Designing an antibody against a DUF523 domain-containing protein

A site that mixes glycine-rich loops, polar side chains and exposed hydrocarbon poses a double problem. A binder must fit the nonpolar surface closely, yet replace the hydrogen bonds that polar groups lose when water is pushed away. Here the site belongs to a DUF523 domain-containing protein from Bacillota, and the binder is an antibody Fv. All structures and binding effects described are computed, not measured.

Target: MRIAVSACLIGENCKYSGGNNYSEKVIDYIKGNEVLPVCPEVLGGLPVPRESAEIVNGIVSHKDGTSVDKEFRKGAKKALETVKEQKIDLVILQSRSPSCGVNAIYDGSFSGKLISGKGVFADLLQKNGIKVIDVSDL

Starting design: VH: QITLKESGPTLVKPTQTLTLTCTFSGFSLSTIGVSISWIRQPPGKALEWLASINWLGGKANNPSLKSRLTVTKDTSKNQVVLTMTNMDPVDTATYYCARMYLKIGIKGGFDVWGQGTLVTVSS VL: DIQMTQSPSSLSTSVGDRVTITCRASQGIKKYLAWYQQKPGKAPKLLIYAADKLQSGVASRFSGSGSGTDFTFTISSLQPEDVATYFCQQISNSPYTFGQGTKLEIK

Predicted starting complex, target first:
């Protein structure tokens, strides 16, 4: 299979804090497959490190109210184009992210509260008929 | 054969902007998992990581210098450019560019370095 | 930022001796640690990555161990060409910080 994966899950230091979300489960799952790491936030021009973001009334924003929605959506579009070009069969995404969350996202209060919903990239993939798995469902 | 080479001025005056170019060959910055960083070393002192740019165009910088640093790439020329504003004598150092390569499941170190270029900031 | 502390700062020993250098991280970095050798006037050379993996083309007398916060670099039998400064680096989180270095000399 050809599998796209959130780059932080395989050790790329593209997380907002400058670290990664390396997952042995993901490594085991993708073993023997062709792999395309993606990071929509980085593709959208966001630096590392960067302030955390949540979706606030449909707009991806930092806690101080600064919008990064344009960067998130630009990055999601670029990542989608690559996923289509590479004929990706499956996308595995990091949980709860305003870009990559599949089952749940933070509610925009910056309080750790979760709601049902999708990040910008996860939503775009679903709308394009591409199979997406949240890393928590592995 | 993988090579990196730093080029740019060797002498700048305080307050001026430094621009350094890393020209590389034998690999592509479009290769998945590849990044290039700028790292400096003042004479007789520890190495300090400054900034990086990766295959996605993702940028990272040292927060202690964040407003002073810009890193860009030109993939058609195999170049990465560092711009550092408001130079001060304490910024006198040898400046290196170096490659890091992330293999899936294994994070490497900086496996290839340029020879370095000494930049002197004279008052 | 993650601070990296090396020990000792300098070391003088004889050809054939076993050399041990330690590196401590101010917080857990798993195995995201590299060791470098630097000779005067030269760029650093990667010796060990992922705490314990030998870089291609590097002599087998060099080794590394550790995980979390405490790491060790070892030269099993010191050779004359090993005179250099050695330093560790964490790559767990940016900024990717280096130890202050250990200057190794032969008596």
């Amino acid at each position: 299979m050809r599998i796209a994966v959130s780059a932080c899950l395989i050790g790329e230091n593209c997380k907002y804090s400058g670290g990664n979300n390396y997952s042995e489960k993901v490594i085991d799952y993708i073993k023997g497959n062709e792999v395309l790491p993606v990071c929509p936030e980085v593709l959208g021009g966001l630096p590392v490190p960067r302030e955390s973001a949540e979706i606030v009334n449909g707009i991806v924003s930092h806690k101080d109210g600064t919008s990064v929605d344009k960067e998130f959506r630009k990055g999601a579009k670029k990542a989608l184009e690559t996923v289509k070009e590479q004929k990706i069969d499956l996308v595995i995404l990091q949980s709860r992210s305003p870009s990559c969350g599949v089952n749940a996202i933070y509610d925009g209060s910056f309080s750790g509260k979760l709601i049902s919903g999708k990040g910008v990239f996860a939503d775009l993939l679903q709308k394009n008929g591409i199979k997406v798995i949240d890393v928590s469902d592995l | 054969q993988i090579t990196l080479k730093e080029s740019g001025p060797t002498l700048v005056k305080p307050t001026q902007t430094l621009t350094l170019t890393c020209t590389f060959s034998g690999f592509s910055l479009s290769t998945i998992g590849v990044s290039i960083s700028w790292i400096r070393q003042p004479p007789g002192k520890a190495l300090e990581w400054l900034a990086s740019i990766n295959w996605l165009g993702g940028k990272a910088n040292n927060p202690s210098l964040k407003s002073r640093l810009t890193v860009t790439k030109d993939t058609s020329k195999n170049q990465v450019v560092l711009t550092m504003t408001n130079m001060d004598p304490v910024d006198t150092a040898t400046y290196y560019c170096a490659r890091m390569y992330l293999k899936i499941g294994i994070k490497g170190g900086f496996d290839v370095w340029g020879q370095g270029t000494l930049v002197t900031v004279s008052s | 930022d993650i601070q990296m502390t090396q020990s000792p700062s300098s070391l003088s020993t004889s050809v054939g001796d076993r050399v041990t250098i330690t590196c401590r991280a101010s917080q857990g970095i798993k195995k995201y640690l590299a060791w470098y050798q630097q000779k005067p006037g030269k760029a650093p050379k990667l010796l060990i990555y992922a705490a314990d993996k030998l870089q291609s083309g590097v002599a087998s007398r060099f080794s590394g161990s550790g995980s979390g916060t405490d790491f060790t670099f070892t030269i099993s039998s010191l050779q004359p060409e090993d005179v250099a400064t050695y330093f560790c680096q964490q790559i767990s989180n940016s900024p990717y910080t280096f130890g202050q270095g250990t200057k190794l000399e032969i008596k």

Binder residues are marked HC (heavy chain) or LC (light chain), and numbering runs sequentially along each chain instead of following an antibody scheme. Each candidate is made from the parent, the best design so far.

1. With the starting design as the baseline, HC N54->K plus HC G105->V lowers predicted affinity for the target. The changes put a positive charge in CDR-H2 and a branched side chain in CDR-H3. Neither design can be placed reliably on the target, so contacts cannot explain the loss.

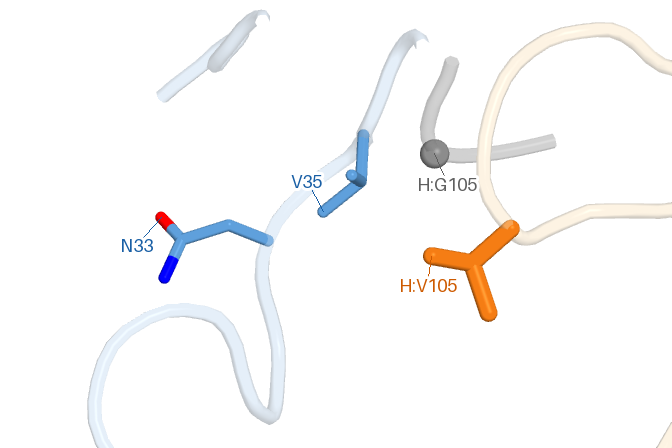
HC G105->V in superimposed designs, with the old residue gray, the new one orange, and target N33 and V35 blue. Throughout, dashed lines are the polar contacts of just the one model drawn; the text follows the consensus of the predictions, so the two can differ.

2. The thing to know about LC N93->G is that it weakens the modelled interaction. Glycine removes an amide from CDR-L3 and may loosen the loop, but the binding geometry is uncertain both before and after. The starting design remains the parent.

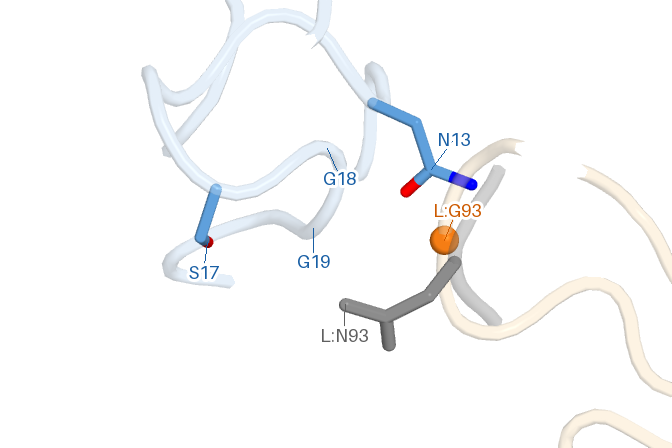
LC N93->G beside target N13, S17, G18 and G19.

3. The predicted interaction between the target and the HC L102->M variant benefits. Where the parent has no dependable placement, this candidate settles with HC M102, in CDR-H3, against target G11 and E12. Methionine is unbranched and flexible, so it may follow this loop more easily than leucine. The change is carried forward.

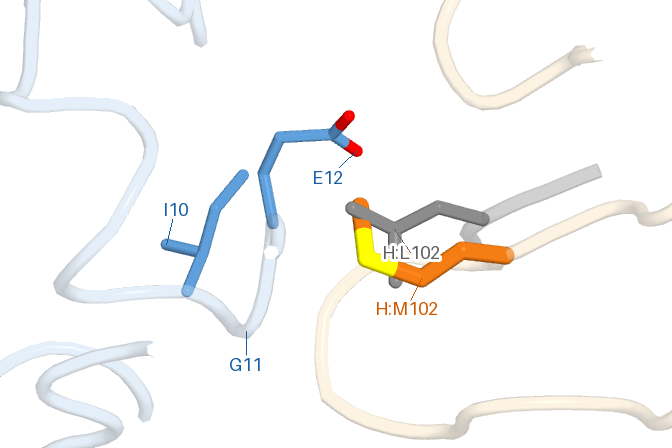
HC L102->M with target I10, G11 and E12.

4. HC L56->D vs. the parent: far weaker, by prediction. HC L56, in CDR-H2, rests against L43 on a target helix, and with aspartate the complex is no longer well defined. The likely cost is that of taking a carboxylate out of water and setting it beside hydrocarbon.

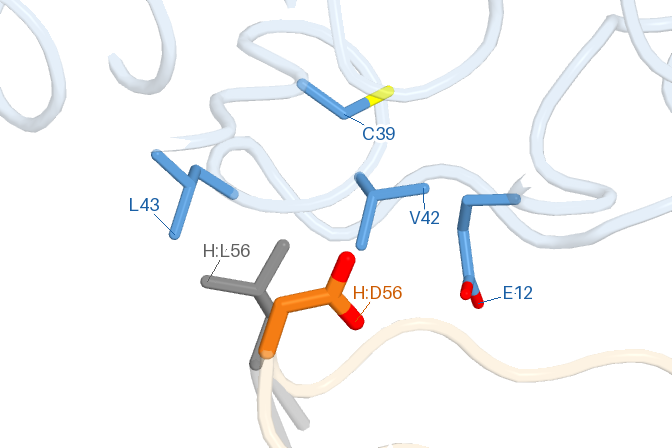
HC L56->D in superimposed designs, near target E12, C39, V42 and L43.

5. Relative to the parent, HC G58->L with HC N61->P lowers computed affinity. In CDR-H2, HC G58 only grazes target V42, whereas leucine lies against C14, V42, P47 and V48. HC W55 also gains a hydrogen bond to target E12. Proline, however, has no backbone NH, and the main-chain hydrogen bond from HC 61 to target V48 disappears. That loss may outweigh the added packing, though either change could be responsible.

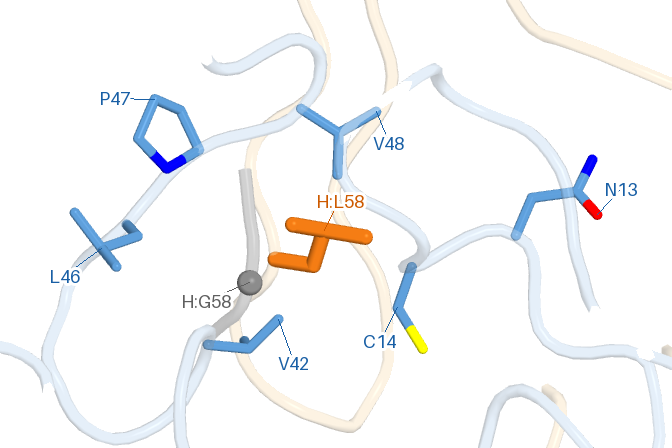
HC G58->L among target C14, V42, P47 and V48.

6. The point about HC L56->V with HC K107->R is that the pair greatly weakens the predicted interaction. In the parent, HC L56 touches target L43, while HC K107 in CDR-H3 lies on target G11 and hydrogen-bonds to its backbone and to N13. The candidate has no trustworthy placement. Valine may be too short to reach the helix, but this pair alone cannot assign blame.

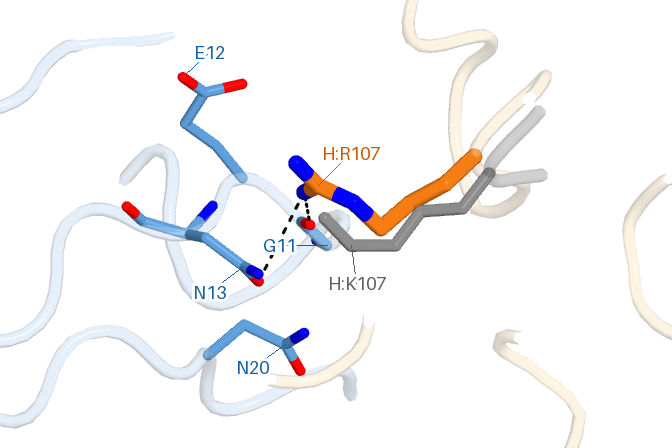
HC K107->R near target G11, E12, N13 and N20.

7. For the variant carrying HC G58->A and HC I104->F, the modelled interaction suffers. Alanine makes fuller contact with target V42, and HC W55 gains a hydrogen bond to target E12. In CDR-H3, phenylalanine keeps isoleucine's contact with target I10 but trades V35 for I27. These contacts offer no clear reason for the decline, and the parent stays.

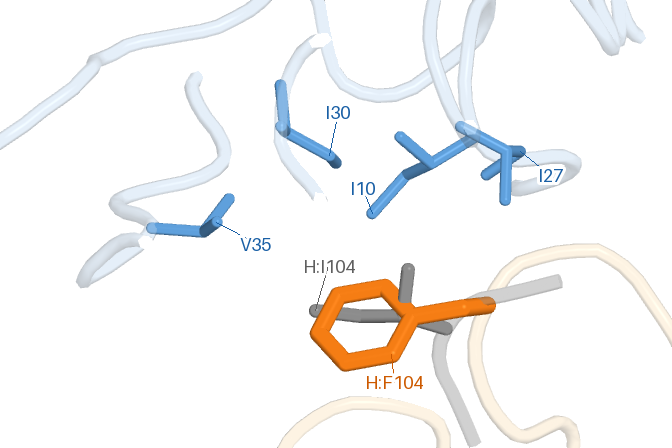
HC I104->F with target I10, I27, I30 and V35.

8. HC L56->M plus HC K59->E vs. the parent: far stronger predicted binding. Leucine reaches only target L43, while methionine spreads across V38, C39, V42 and L43. HC 59 keeps its main-chain hydrogen bond to target V48 despite the charge reversal. A flexible, nonpolar chain filling this patch is the likelier explanation, although the charge may contribute. Both changes are carried forward.

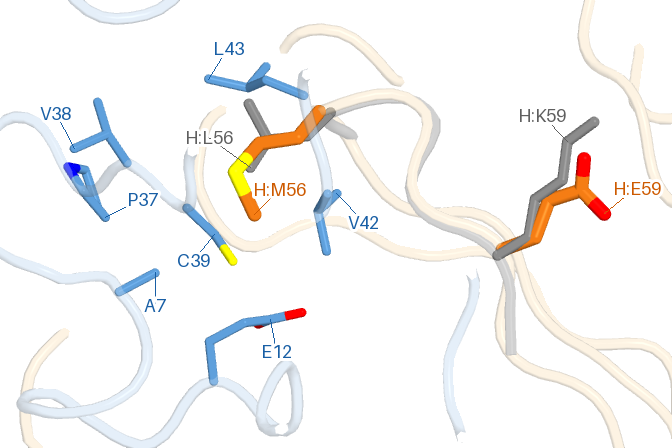
HC L56->M and HC K59->E, with target residues including V38, C39, V42 and L43.

9. Against this new parent, HC N54->R with HC K107->T sharply lowers expected affinity. Arginine turns a hydrogen bond to target E12 into a salt bridge, but threonine gives up lysine's bonds to target G11 and N13. HC W55 also loses its packing on target E12, and HC M56 exchanges target V38 and L43 for E12. A new salt bridge need not repay the disruption around it.

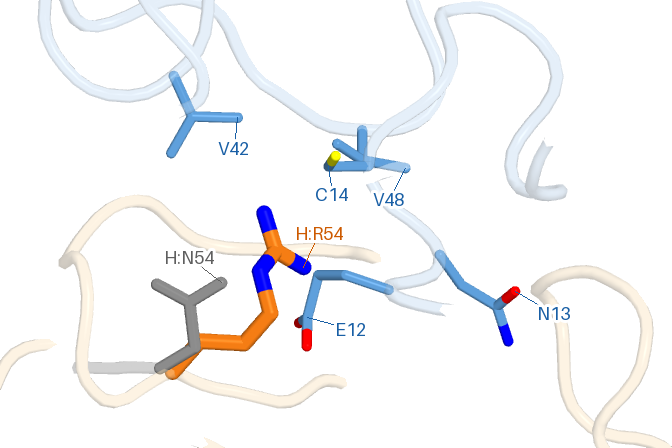
HC N54->R beside target E12, N13 and C14.

10. What matters about HC M102->V with LC I91->V is that it greatly weakens the computed interaction. HC M102 covers target I10, G11 and E12, whereas valine there makes no lasting contact. LC 91 retains its backbone hydrogen bond to target N13. Lost reach at HC 102 is therefore the probable cause, though it is not tested alone.

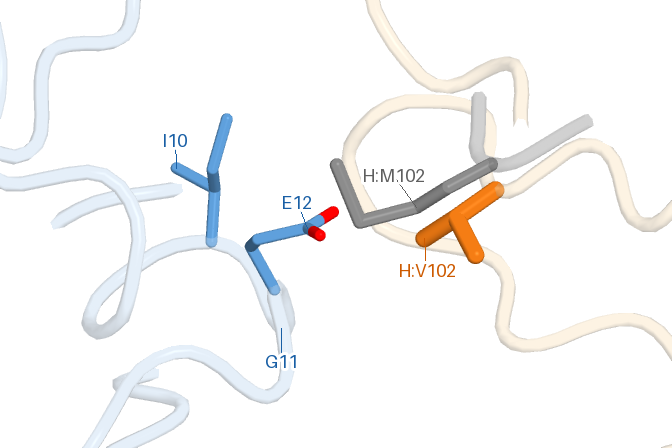
HC M102->V with target I10, G11 and E12.

11. The predicted interaction between the target and the HC K107->R variant is essentially unaffected. Arginine keeps the hydrogen bond to the backbone of target G11, and leans on N13 instead of bonding to it. Either long, positive side chain seems to serve, which points to valine at HC 56 as the main problem in candidate 6. The parent keeps lysine.

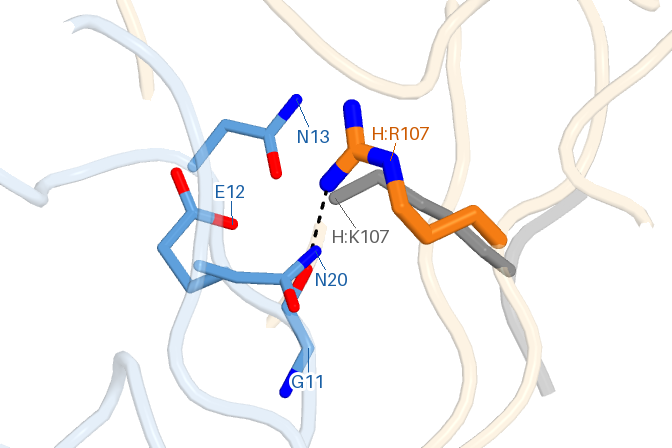
HC K107->R alongside target G11, E12, N13 and N20.

12. HC N54->S plus HC K107->R vs. the parent: far weaker in the prediction. Arginine behaves as it does alone, so suspicion falls on serine. It appears too short to keep asparagine's hydrogen bond to target E12, which it only brushes. Nearby, HC M56 trades target V38 for E12, suggesting that HC N54 also helps position its neighbours.

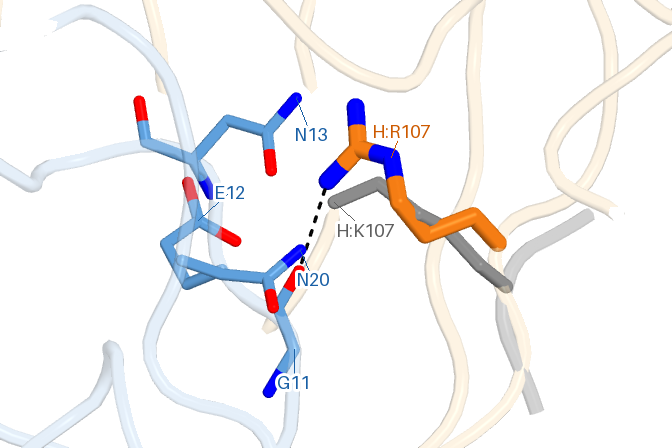
HC K107->R with target G11, E12, N13 and N20 around it.

13. With the parent as the baseline, HC G58->A plus HC N61->T greatly lowers predicted affinity. Locally little seems amiss, since alanine meets target V42 and threonine preserves the main-chain bond to target V48. Yet HC M56 leaves target V38, V42 and L43 for A7, E12 and C14. The added methyl group may crowd methionine off the helix, although threonine's role cannot be excluded.

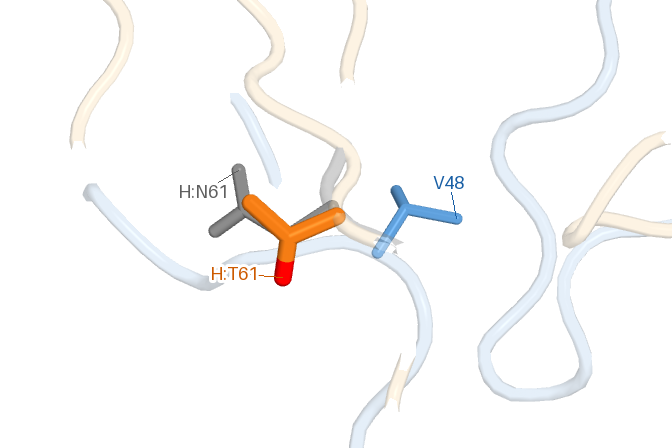
HC N61->T next to target V48.

14. The thing to know about LC Y32->F with LC S92->N is that it strengthens the modelled interaction. Both original residues merely skim the target. Phenylalanine in CDR-L1 now packs against target Y22, and asparagine in CDR-L3 hydrogen-bonds to target N20 through backbone and side chain. Elsewhere, the HC G105 backbone bonds to target Y22 and HC K107 settles on G11, while HC I104 loses target I10. Aromatic packing and amide pairing may both help, and both changes are kept.

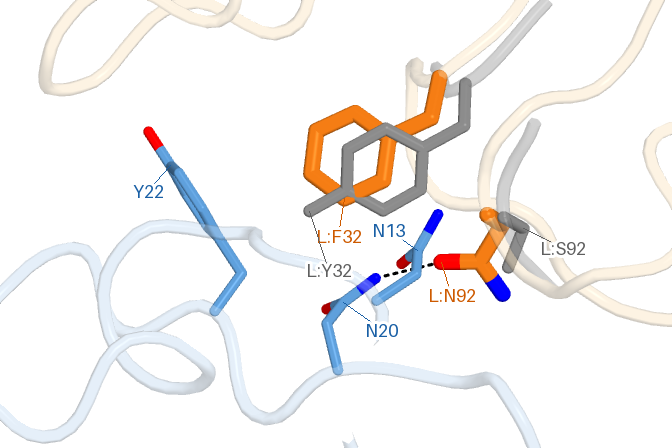
LC Y32->F and LC S92->N with target N13, N20 and Y22.

15. For the variant with LC N92->Q and LC Y96->G, the predicted interaction is about unchanged. Glutamine keeps only the backbone bond to target N20, and glycine loses tyrosine's hydrogen bond and packing with target N13. LC N93 loses its bonds to target S17 and G19 and its contact with G18, which LC S94 picks up. The contacts do not explain why these losses cost so little. The parent is retained.

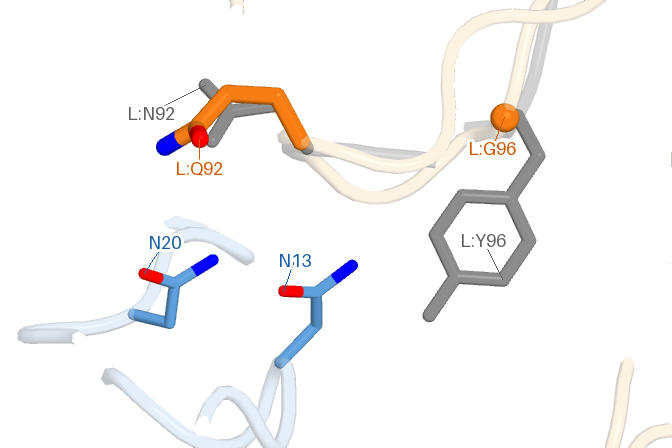
LC N92->Q and LC Y96->G near target N13 and N20.

The best design overall is candidate 14, which is predicted to bind far better than the start. It carries HC L56->M, HC K59->E, HC L102->M, LC Y32->F and LC S92->N.

Final design: VH: QITLKESGPTLVKPTQTLTLTCTFSGFSLSTIGVSISWIRQPPGKALEWLASINWMGGEANNPSLKSRLTVTKDTSKNQVVLTMTNMDPVDTATYYCARMYMKIGIKGGFDVWGQGTLVTVSS VL: DIQMTQSPSSLSTSVGDRVTITCRASQGIKKFLAWYQQKPGKAPKLLIYAADKLQSGVASRFSGSGSGTDFTFTISSLQPEDVATYFCQQINNSPYTFGQGTKLEIK

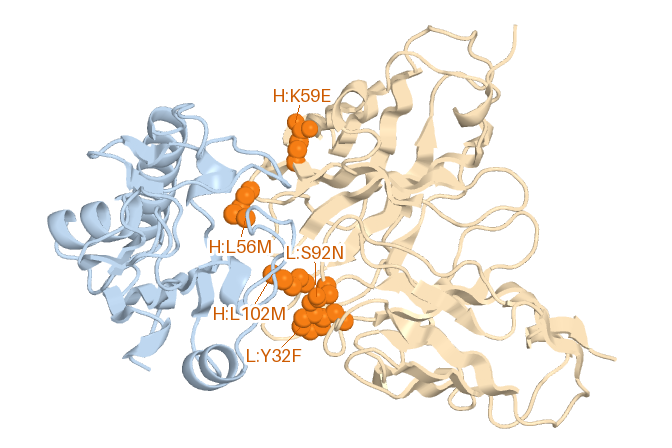
The final complex, with the target pale blue, the binder pale orange, and side chains that differ from the start as orange spheres.

What does this target want from a binder? The predictions favor flexible, nonpolar side chains at two places: methionine at HC 56, across target V38, C39, V42 and L43, and methionine at HC 102, along target I10 to E12. The polar loop appears to call for partners of suitable length, with asparagine at HC 54 for target E12 and lysine or arginine at HC 107 for target G11 and N13.

Around this core, the favored design holds target V48 through the backbones of HC E59 and HC N61, and keeps glycine at HC 58. On the light chain, the predictions favor LC F32 and LC N92 together, facing target Y22 and N20, with LC N93 along the target's glycine-rich loop. LC 92 and LC 96 show some tolerance when changed jointly.

The predictions argue against aspartate at HC 56, short branched residues at HC 56 or HC 102, and replacing HC N54. Every candidate that enlarges HC G58, replaces HC N61 or shortens HC K107 also fares worse. Most of these warnings rest on paired changes, but together they suggest that a new contact is worth little if it displaces those already in place.